# Side-chain replacements in a minibinder against a Mucilaginibacter ketosteroid isomerase-related protein

The binder covers a surface of the Mucilaginibacter ketosteroid isomerase-related protein made of one helix face, neighbouring strands rich in methionine, and polar loops around them. The binder itself is a helical protein of 74 residues.

Target sequence: MTTKEIVQQVIDAFDNNDVEKILSFFADDVKWTMKGSSVTFMNGKNEVEQFLGGMEDVKMVSSTKEHIIVEGNTVAVDGLVQCKDKNGKDMAMYYADIYELENDKVKKVTSYIVDKKE

Starting binder: GITLIELAKKFKKQVDPDDSDETTNEKFKKFYKENKKAIEEALEVASVLVYFGFTSAINSGNGLFVLNLLRPDQ

Backbone model:
Amino acid sequence: MTTKEIVQQVIDAFDNNDVEKILSFFADDVKWTMKGSSVTFMNGKNEVEQFLGGMEDVKMVSSTKEHIIVEGNTVAVDGLVQCKDKNGKDMAMYYADIYELENDKVKKVTSYIVDKKE
Amino acid sequence: GITLIELAKKFKKQVDPDDSDETTNEKFKKFYKENKKAIEEALEVASVLVYFGFTSAINSGNGLFVLNLLRPDQ
């Protein structure tokens, strides 16, 4: 399975909110940093599981992928996510994610997130 | 109204730097109960990343996700 194919499966798992499948592609010692209006981060698969599971009230409406760029074990993906909070209020963000793979597992994710203003 | 970043700063003042993660998380659960109305109001106008951090902390009980909102990049 190629690096691009692995990341595409991770993206599809995110689109389906399939946390177990997402985690199956992550290294045990994965590091995920999110940067935007503020910063947050997760160290290790357990923190990723807690963060993603904690977002259970957020409903995905749509996700687009504008570019998928592969160089060696690095994949960059950008696009737009539209979702709703638990009260049905619209939220939207532009994103750029950089995945770094090691031994066919996601070892590092860096996410840049920009609120989409209406 | 008070913002989620201001609420995160209020929570940070209640956490001792020497607290274990477990103690921090118990303090966060108490903080959420005591500030629930303010937090829910601030969530309605939060930026997406700040919303994700706070809602994940609330639902998981992991106060680290709130403290991380105040830290520079690691």
């Amino acid at each position: 399975m190629t690096t691009k194919e692995i990341v595409q499966q991770v993206i599809d798992a995110f689109d389906n909110n399939d946390v177990e499948k997402i985690l199956s592609f992550f290294a045990d010692d994965v590091k995920w940093t999110m940067k935007g209006s503020s910063v947050t981060f997760m160290n290790g698969k357990n923190e990723v599981e807690q963060f993603l599971g904690g977002m259970e009230d957020v409903k995905m409406v749509s996700s687009t992928k504008e570019h998928i760029i592969v160089e060696g074990n690095t994949v960059a993906v950008d696009g737009l996510v539209q979702c709703k909070d638990k009260n049905g209020k619209d939220m939207a963000m532009y994103y750029a994610d950089i995945y770094e793979l090691e031994n066919d597992k996601v070892k590092k994710v860096t996410s840049y997130i920009v609120d989409k203003k209406e | 109204g008070i913002t989620l970043i201001e609420l995160a700063k209020k929570f940070k003042k209640q956490v001792d730097p020497d607290d274990s993660d477990e103690t921090t998380n118990e303090k966060f659960k108490k903080f959420y109960k005591e500030n629930k109305k303010a937090i829910e109001e601030a969530l309605e106008v939060a930026s997406v990343l700040v919303y994700f951090g706070f809602t994940s902390a609330i639902n998981s009980g992991n106060g680290l996700f709130v403290l991380n909102l105040l830290r520079p990049d690691q």

All structures and binding outcomes here are computed predictions, not measurements. Each variant makes one replacement in the current lead, initially the starting binder, and is compared with that lead.

## F to V at position 65

Binder F65, in helix 4, rests against Q50 and F51 on the target helix. With valine, predicted binding comes out far weaker than for the current lead. The model cannot place this variant reliably, probably because valine is too short to cover the surface under the ring.

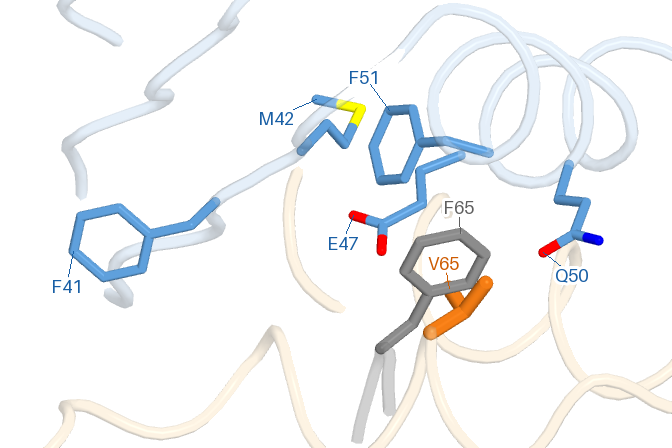
F to V at position 65 near target E47, Q50 and F51, with the old side chain gray, the new one orange and target residues blue. Here and below, any dashes link polar atoms that lie close in one sampled model; the text counts only contacts that most of the models share.

## F to R at position 65

Arginine replaces the same ring over target Q50 and F51. Swap it in and the binder ends up weaker in the prediction. R65 forms a salt bridge with target E47 and a hydrogen bond to the backbone of target F41, but binder S56 and N59 lose their bonds to the target helix backbone. The new polar contacts apparently cannot make up for the aromatic packing.

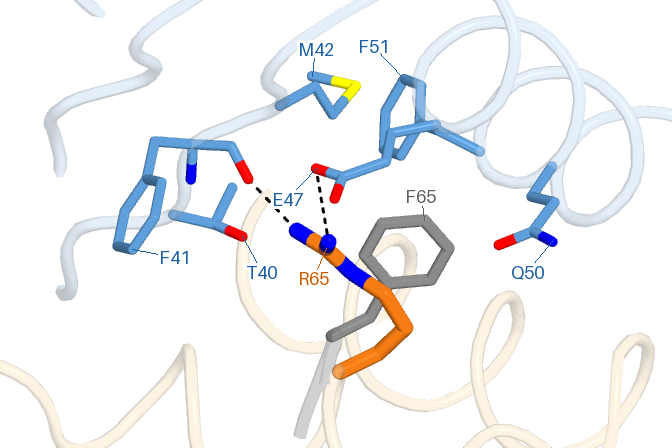
F to R at position 65, with target F41, E47, Q50 and F51.

## N to M at position 62

Binder N62 sits in a loop and hydrogen-bonds to target Q50. In the methionine variant, the binder's predicted hold on the target is far weaker. No dependable binding arrangement emerges. Methionine cannot reproduce the amide's hydrogen bonding, and it may also suit the loop's shape poorly.

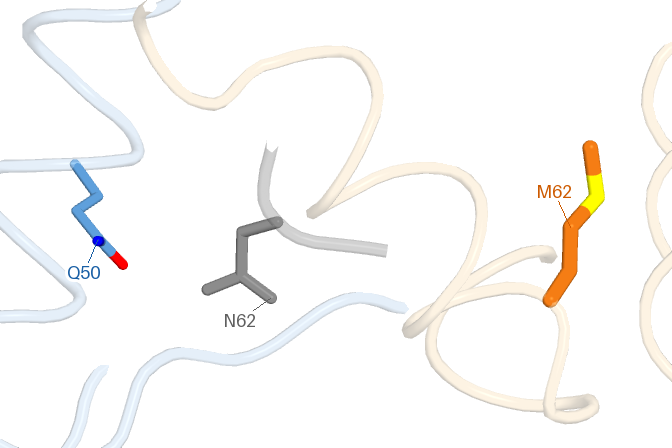
N to M at position 62 beside target Q50, with the variant laid onto the earlier design's pose.

## L to I at position 69

Binder L69, in helix 4, hydrogen-bonds through its backbone to target S38. Isoleucine is a predicted loss for binding. The bond now goes to the backbone of target V39, suggesting that branching close to the main chain changes how this helix seats.

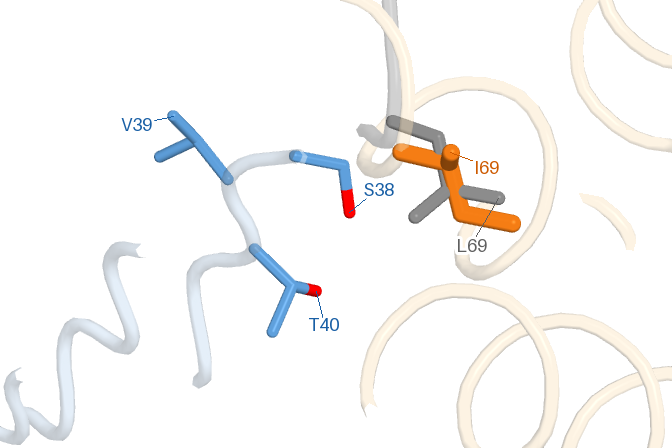
L to I at position 69, with target S38, V39 and T40.

## L to Q at position 49

Binder L49, in helix 3, nestles against target M34, K35, G36 and S38, where a strand runs into a loop. The glutamine variant's computed affinity decreases. Q49 hydrogen-bonds to the target backbone at M34, G36, S37 and S38, while binder N68 loses its packing against target T40 and its bond to F41. Burying a polar amide probably costs more than the new bonds return.

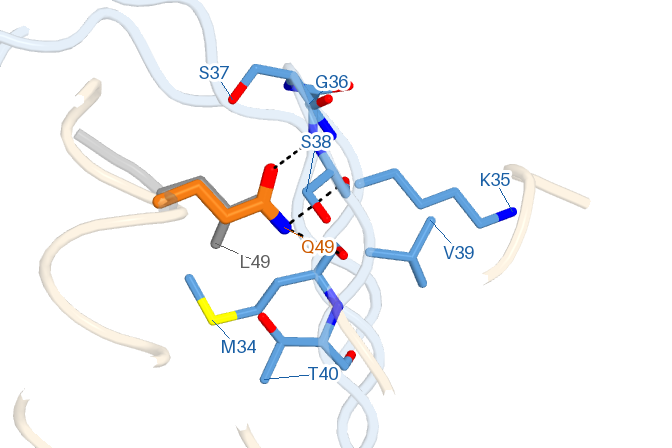
L to Q at position 49, with target residues M34 through T40.

## F to D at position 52

Binder F52, in helix 3, lies among target F51, M55, V58 and M93. With aspartate, modelled binding comes out far weaker than for the current lead. The variant has no reliable placement, likely because a short, charged side chain can neither fill this hydrophobic patch nor stay hydrated in it.

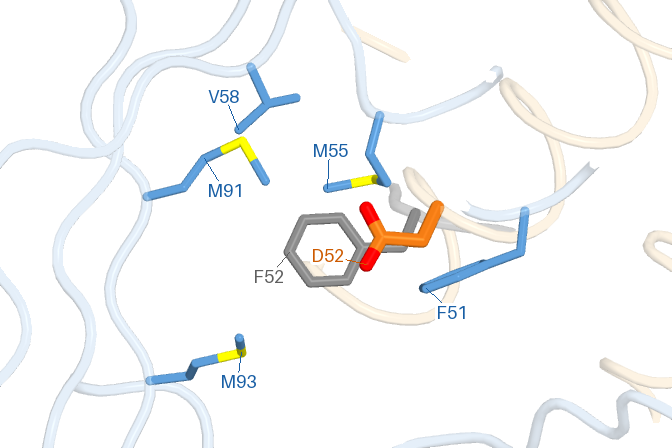
F to D at position 52, with target F51, M55, V58 and M93.

## S to P at position 47

Binder S47, in the loop before helix 3, hydrogen-bonds to target S37. Swap in proline and the design ends up a stronger predicted binder. P47 packs against that serine instead, and its rigid ring may hold the loop in a shape ready to bind. This variant becomes the current lead.

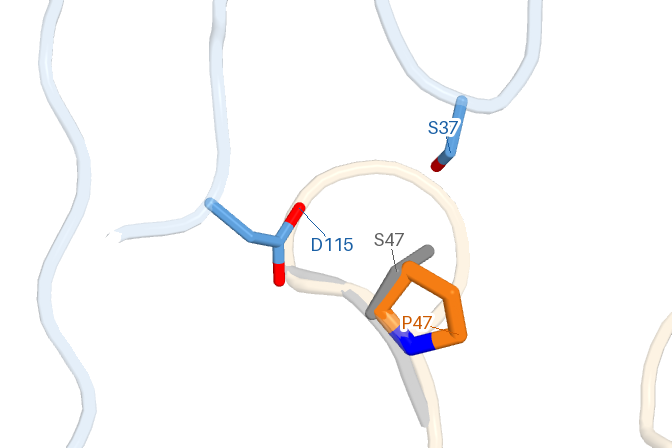
S to P at position 47, with target S37 and D115.

## L to M at position 69

Methionine replaces binder L69, whose backbone bonds to target S38. In this variant, the binder's modelled hold is weaker. As with isoleucine, the bond moves to the backbone of target V39, and here binder F52 also loses contact with target F51. Since an unbranched side chain fares poorly too, leucine's particular shape seems to matter more than branching alone.

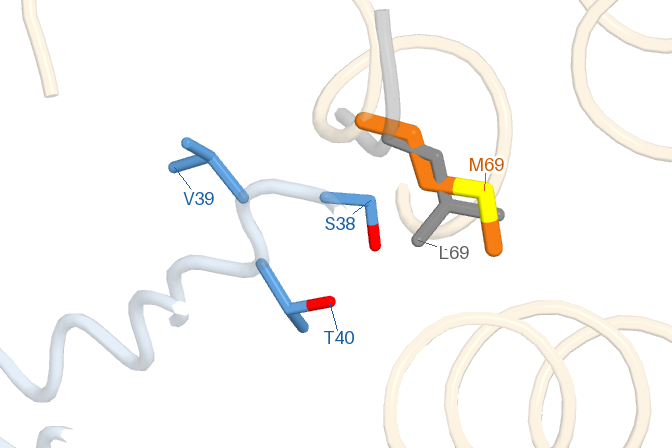
L to M at position 69, with target S38, V39 and T40.

## F to R at position 65, with P47 in place

In the current lead, binder F65 lies against target E47, Q50 and F51. Arginine here is a large predicted loss for binding. R65 finds no stable partner, the binder shifts, and its L49, Y51 and F52 all give up contacts. The salt bridge seen earlier therefore looks like an unreliable substitute for the ring.

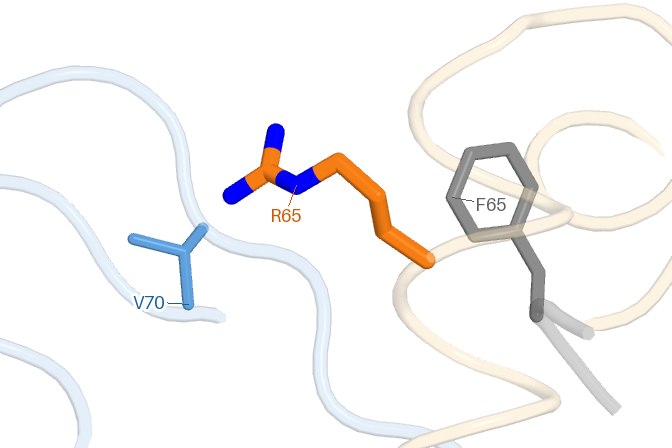
F to R at position 65, with target V70 drawn and the old binder laid onto the new pose.

## E to W at position 40

Binder E40, in helix 2, only grazes target K86. The tryptophan variant's predicted affinity decreases. W40 merely brushes target N87, while binder Y51 trades its bond to the target K86 backbone for contacts with target D85 and K89. The large ring probably finds little to bury against this polar loop, and a negative charge near the lysine is gone.

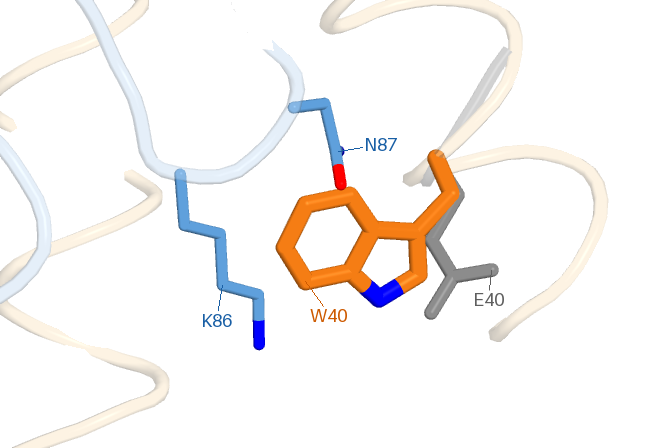
E to W at position 40, with target K86 and N87.

## F to L at position 65

Leucine replaces the binder ring that covers target E47, Q50 and F51. With it, computed binding comes out far weaker than for the current lead. L65 still touches target Q50 and F51 but no longer reaches E47, and binder N62 loses its bond to target Q50. Taken with valine and arginine, this suggests that the site needs a broad aromatic face as well as hydrophobicity.

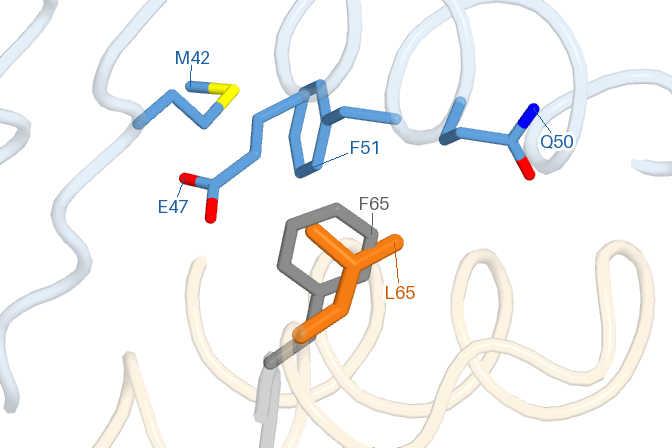
F to L at position 65, with target M42, E47, Q50 and F51.

## N to V at position 68

Binder N68, in helix 4, hydrogen-bonds to the backbone of target F41, on a strand. In the valine variant, the binder's predicted hold is far weaker. V68 touches target T40, but the binder shifts, parting its V48 from target M93 and its F52 from target F51. The amide's bond, which valine's side chain cannot make, may help align the whole interface.

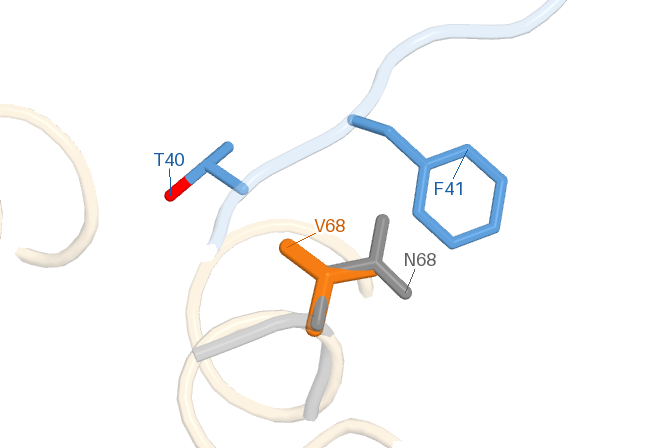
N to V at position 68, with target T40 and F41.

## L to F at position 49

Binder L49 fits against target M34, K35 and S38. Phenylalanine is a large computed loss for binding. The ring reaches further, to target V39, T40 and I113, but binder P47 leaves target S37 and binder F52 leaves target F51. The extra bulk probably pushes neighbouring contacts apart.

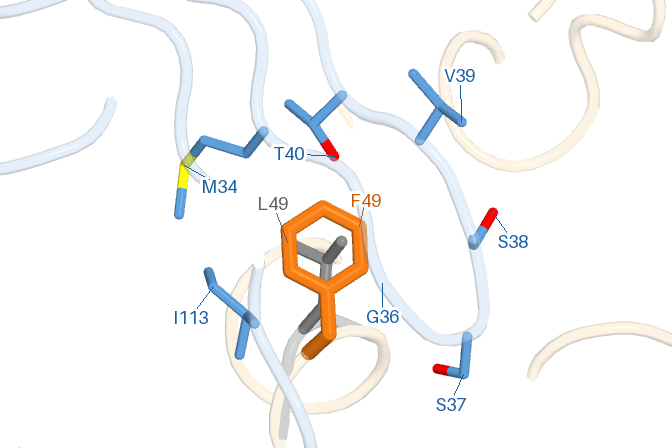
L to F at position 49, with target M34, S37, S38, V39, T40 and I113.

## V to E at position 50

Binder V50, in helix 3, makes only glancing contact with target S37 and S38. The glutamate variant's predicted affinity increases. E50 hydrogen-bonds to target S37, and a salt bridge appears between binder E40 and target K86. A longer, polar side chain seems to suit this serine-bearing loop. E50 joins P47 in the current lead.

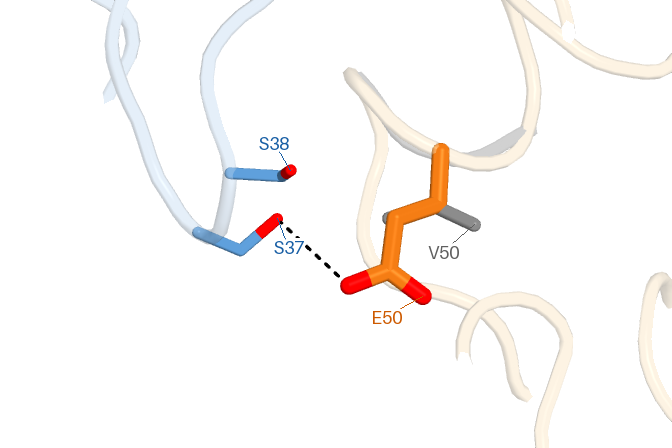
V to E at position 50, with target S37 and S38.

## N to K at position 59

Binder N59, in helix 3, sits against target G54 and hydrogen-bonds to its backbone and to target D57. With lysine, predicted binding comes out weaker than for the current lead. K59 forms a salt bridge with target E56 instead, and binder E50 and Y51 lose their bonds to target S37 and K86, respectively. A compact amide probably fits beside the glycine better than a long, flexible cation.

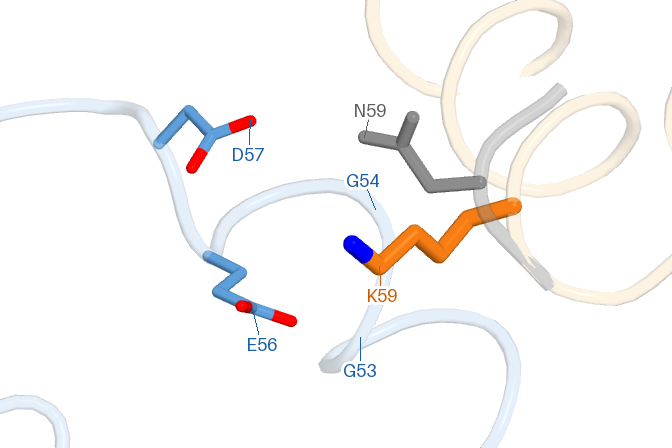
N to K at position 59, with target G54, E56 and D57.

## T to K at position 55

Binder T55, in helix 3, lightly touches target G54 and M55. Swap in lysine and the binder ends up weaker in the model. K55 lies along target M55, but the salt bridge from binder E40 to target K86 and the bond from binder E50 to target S37 both disappear. These distant losses may outweigh the local gain.

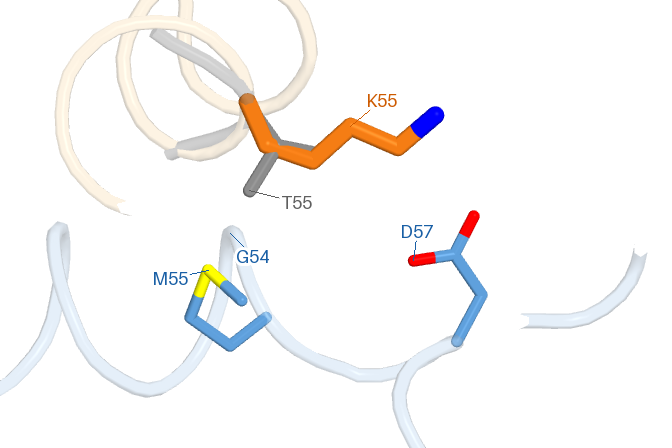
T to K at position 55, with target G54, M55 and D57.

## P to S at position 47

Binder P47 rests against target S37, and this replacement restores the starting serine with E50 present. The variant's computed affinity decreases. S47 regains its hydrogen bond to target S37, while binder E50 loses its own. Proline is thus favored with either valine or glutamate at position 50, consistent with a benefit from a stiffer loop.

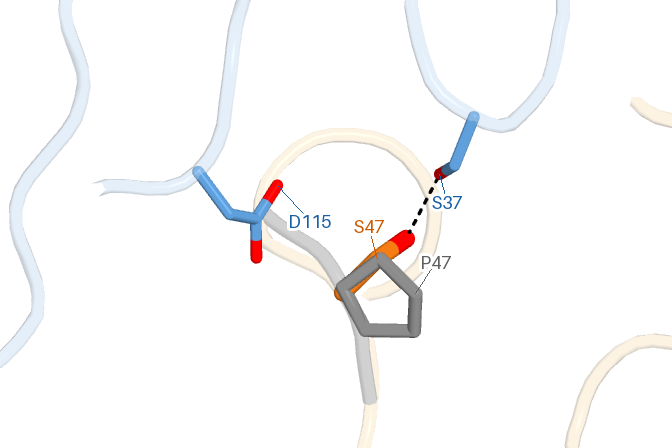
P to S at position 47, with target S37 and D115.

## The resulting design

The best design carries S to P at position 47 and V to E at position 50. It is predicted to bind far better than the starting binder, and its interface is modelled with confidence.

Final binder: GITLIELAKKFKKQVDPDDSDETTNEKFKKFYKENKKAIEEALEVAPVLEYFGFTSAINSGNGLFVLNLLRPDQ

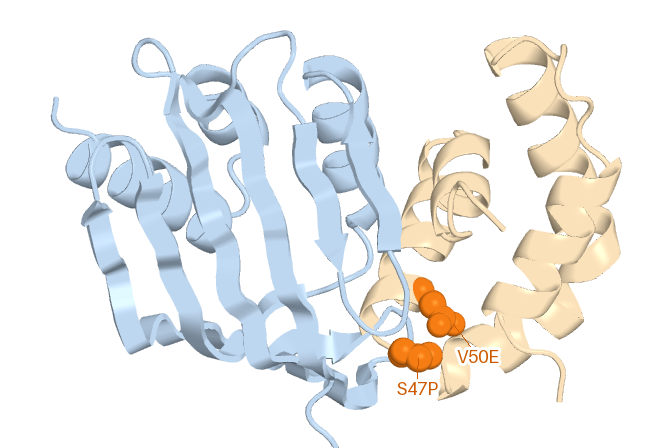
The whole complex, with the target pale blue, the binder pale orange and the replaced side chains P47 and E50 as orange spheres.

## What this target wants from a binder

The predictions favor phenylalanine at binder positions 52 and 65, both against target F51, with F52 also meeting target M55 and M93. The case for a ring is firmer at 65, where even leucine falls well short, since only aspartate is tested at 52. Position 49 prefers a medium-sized hydrophobic leucine to a polar or bulkier residue, and position 69 prefers leucine to its close relatives.

Around this core, the predictions favor asparagines at binder positions 59, 62 and 68, bonding respectively to target G54 and D57, to Q50, and to the F41 backbone. Both gains lie beside target S37, where a rigid proline at 47 and a hydrogen-bonding glutamate at 50 do best.

The predictions argue against shrinking or charging the aromatic anchors, exchanging the bonding amides for hydrophobic or long charged side chains, and placing tryptophan at 40 or lysine at 55. A new contact is a poor guide on its own, because several variants gain one while losing others and are predicted to bind more weakly.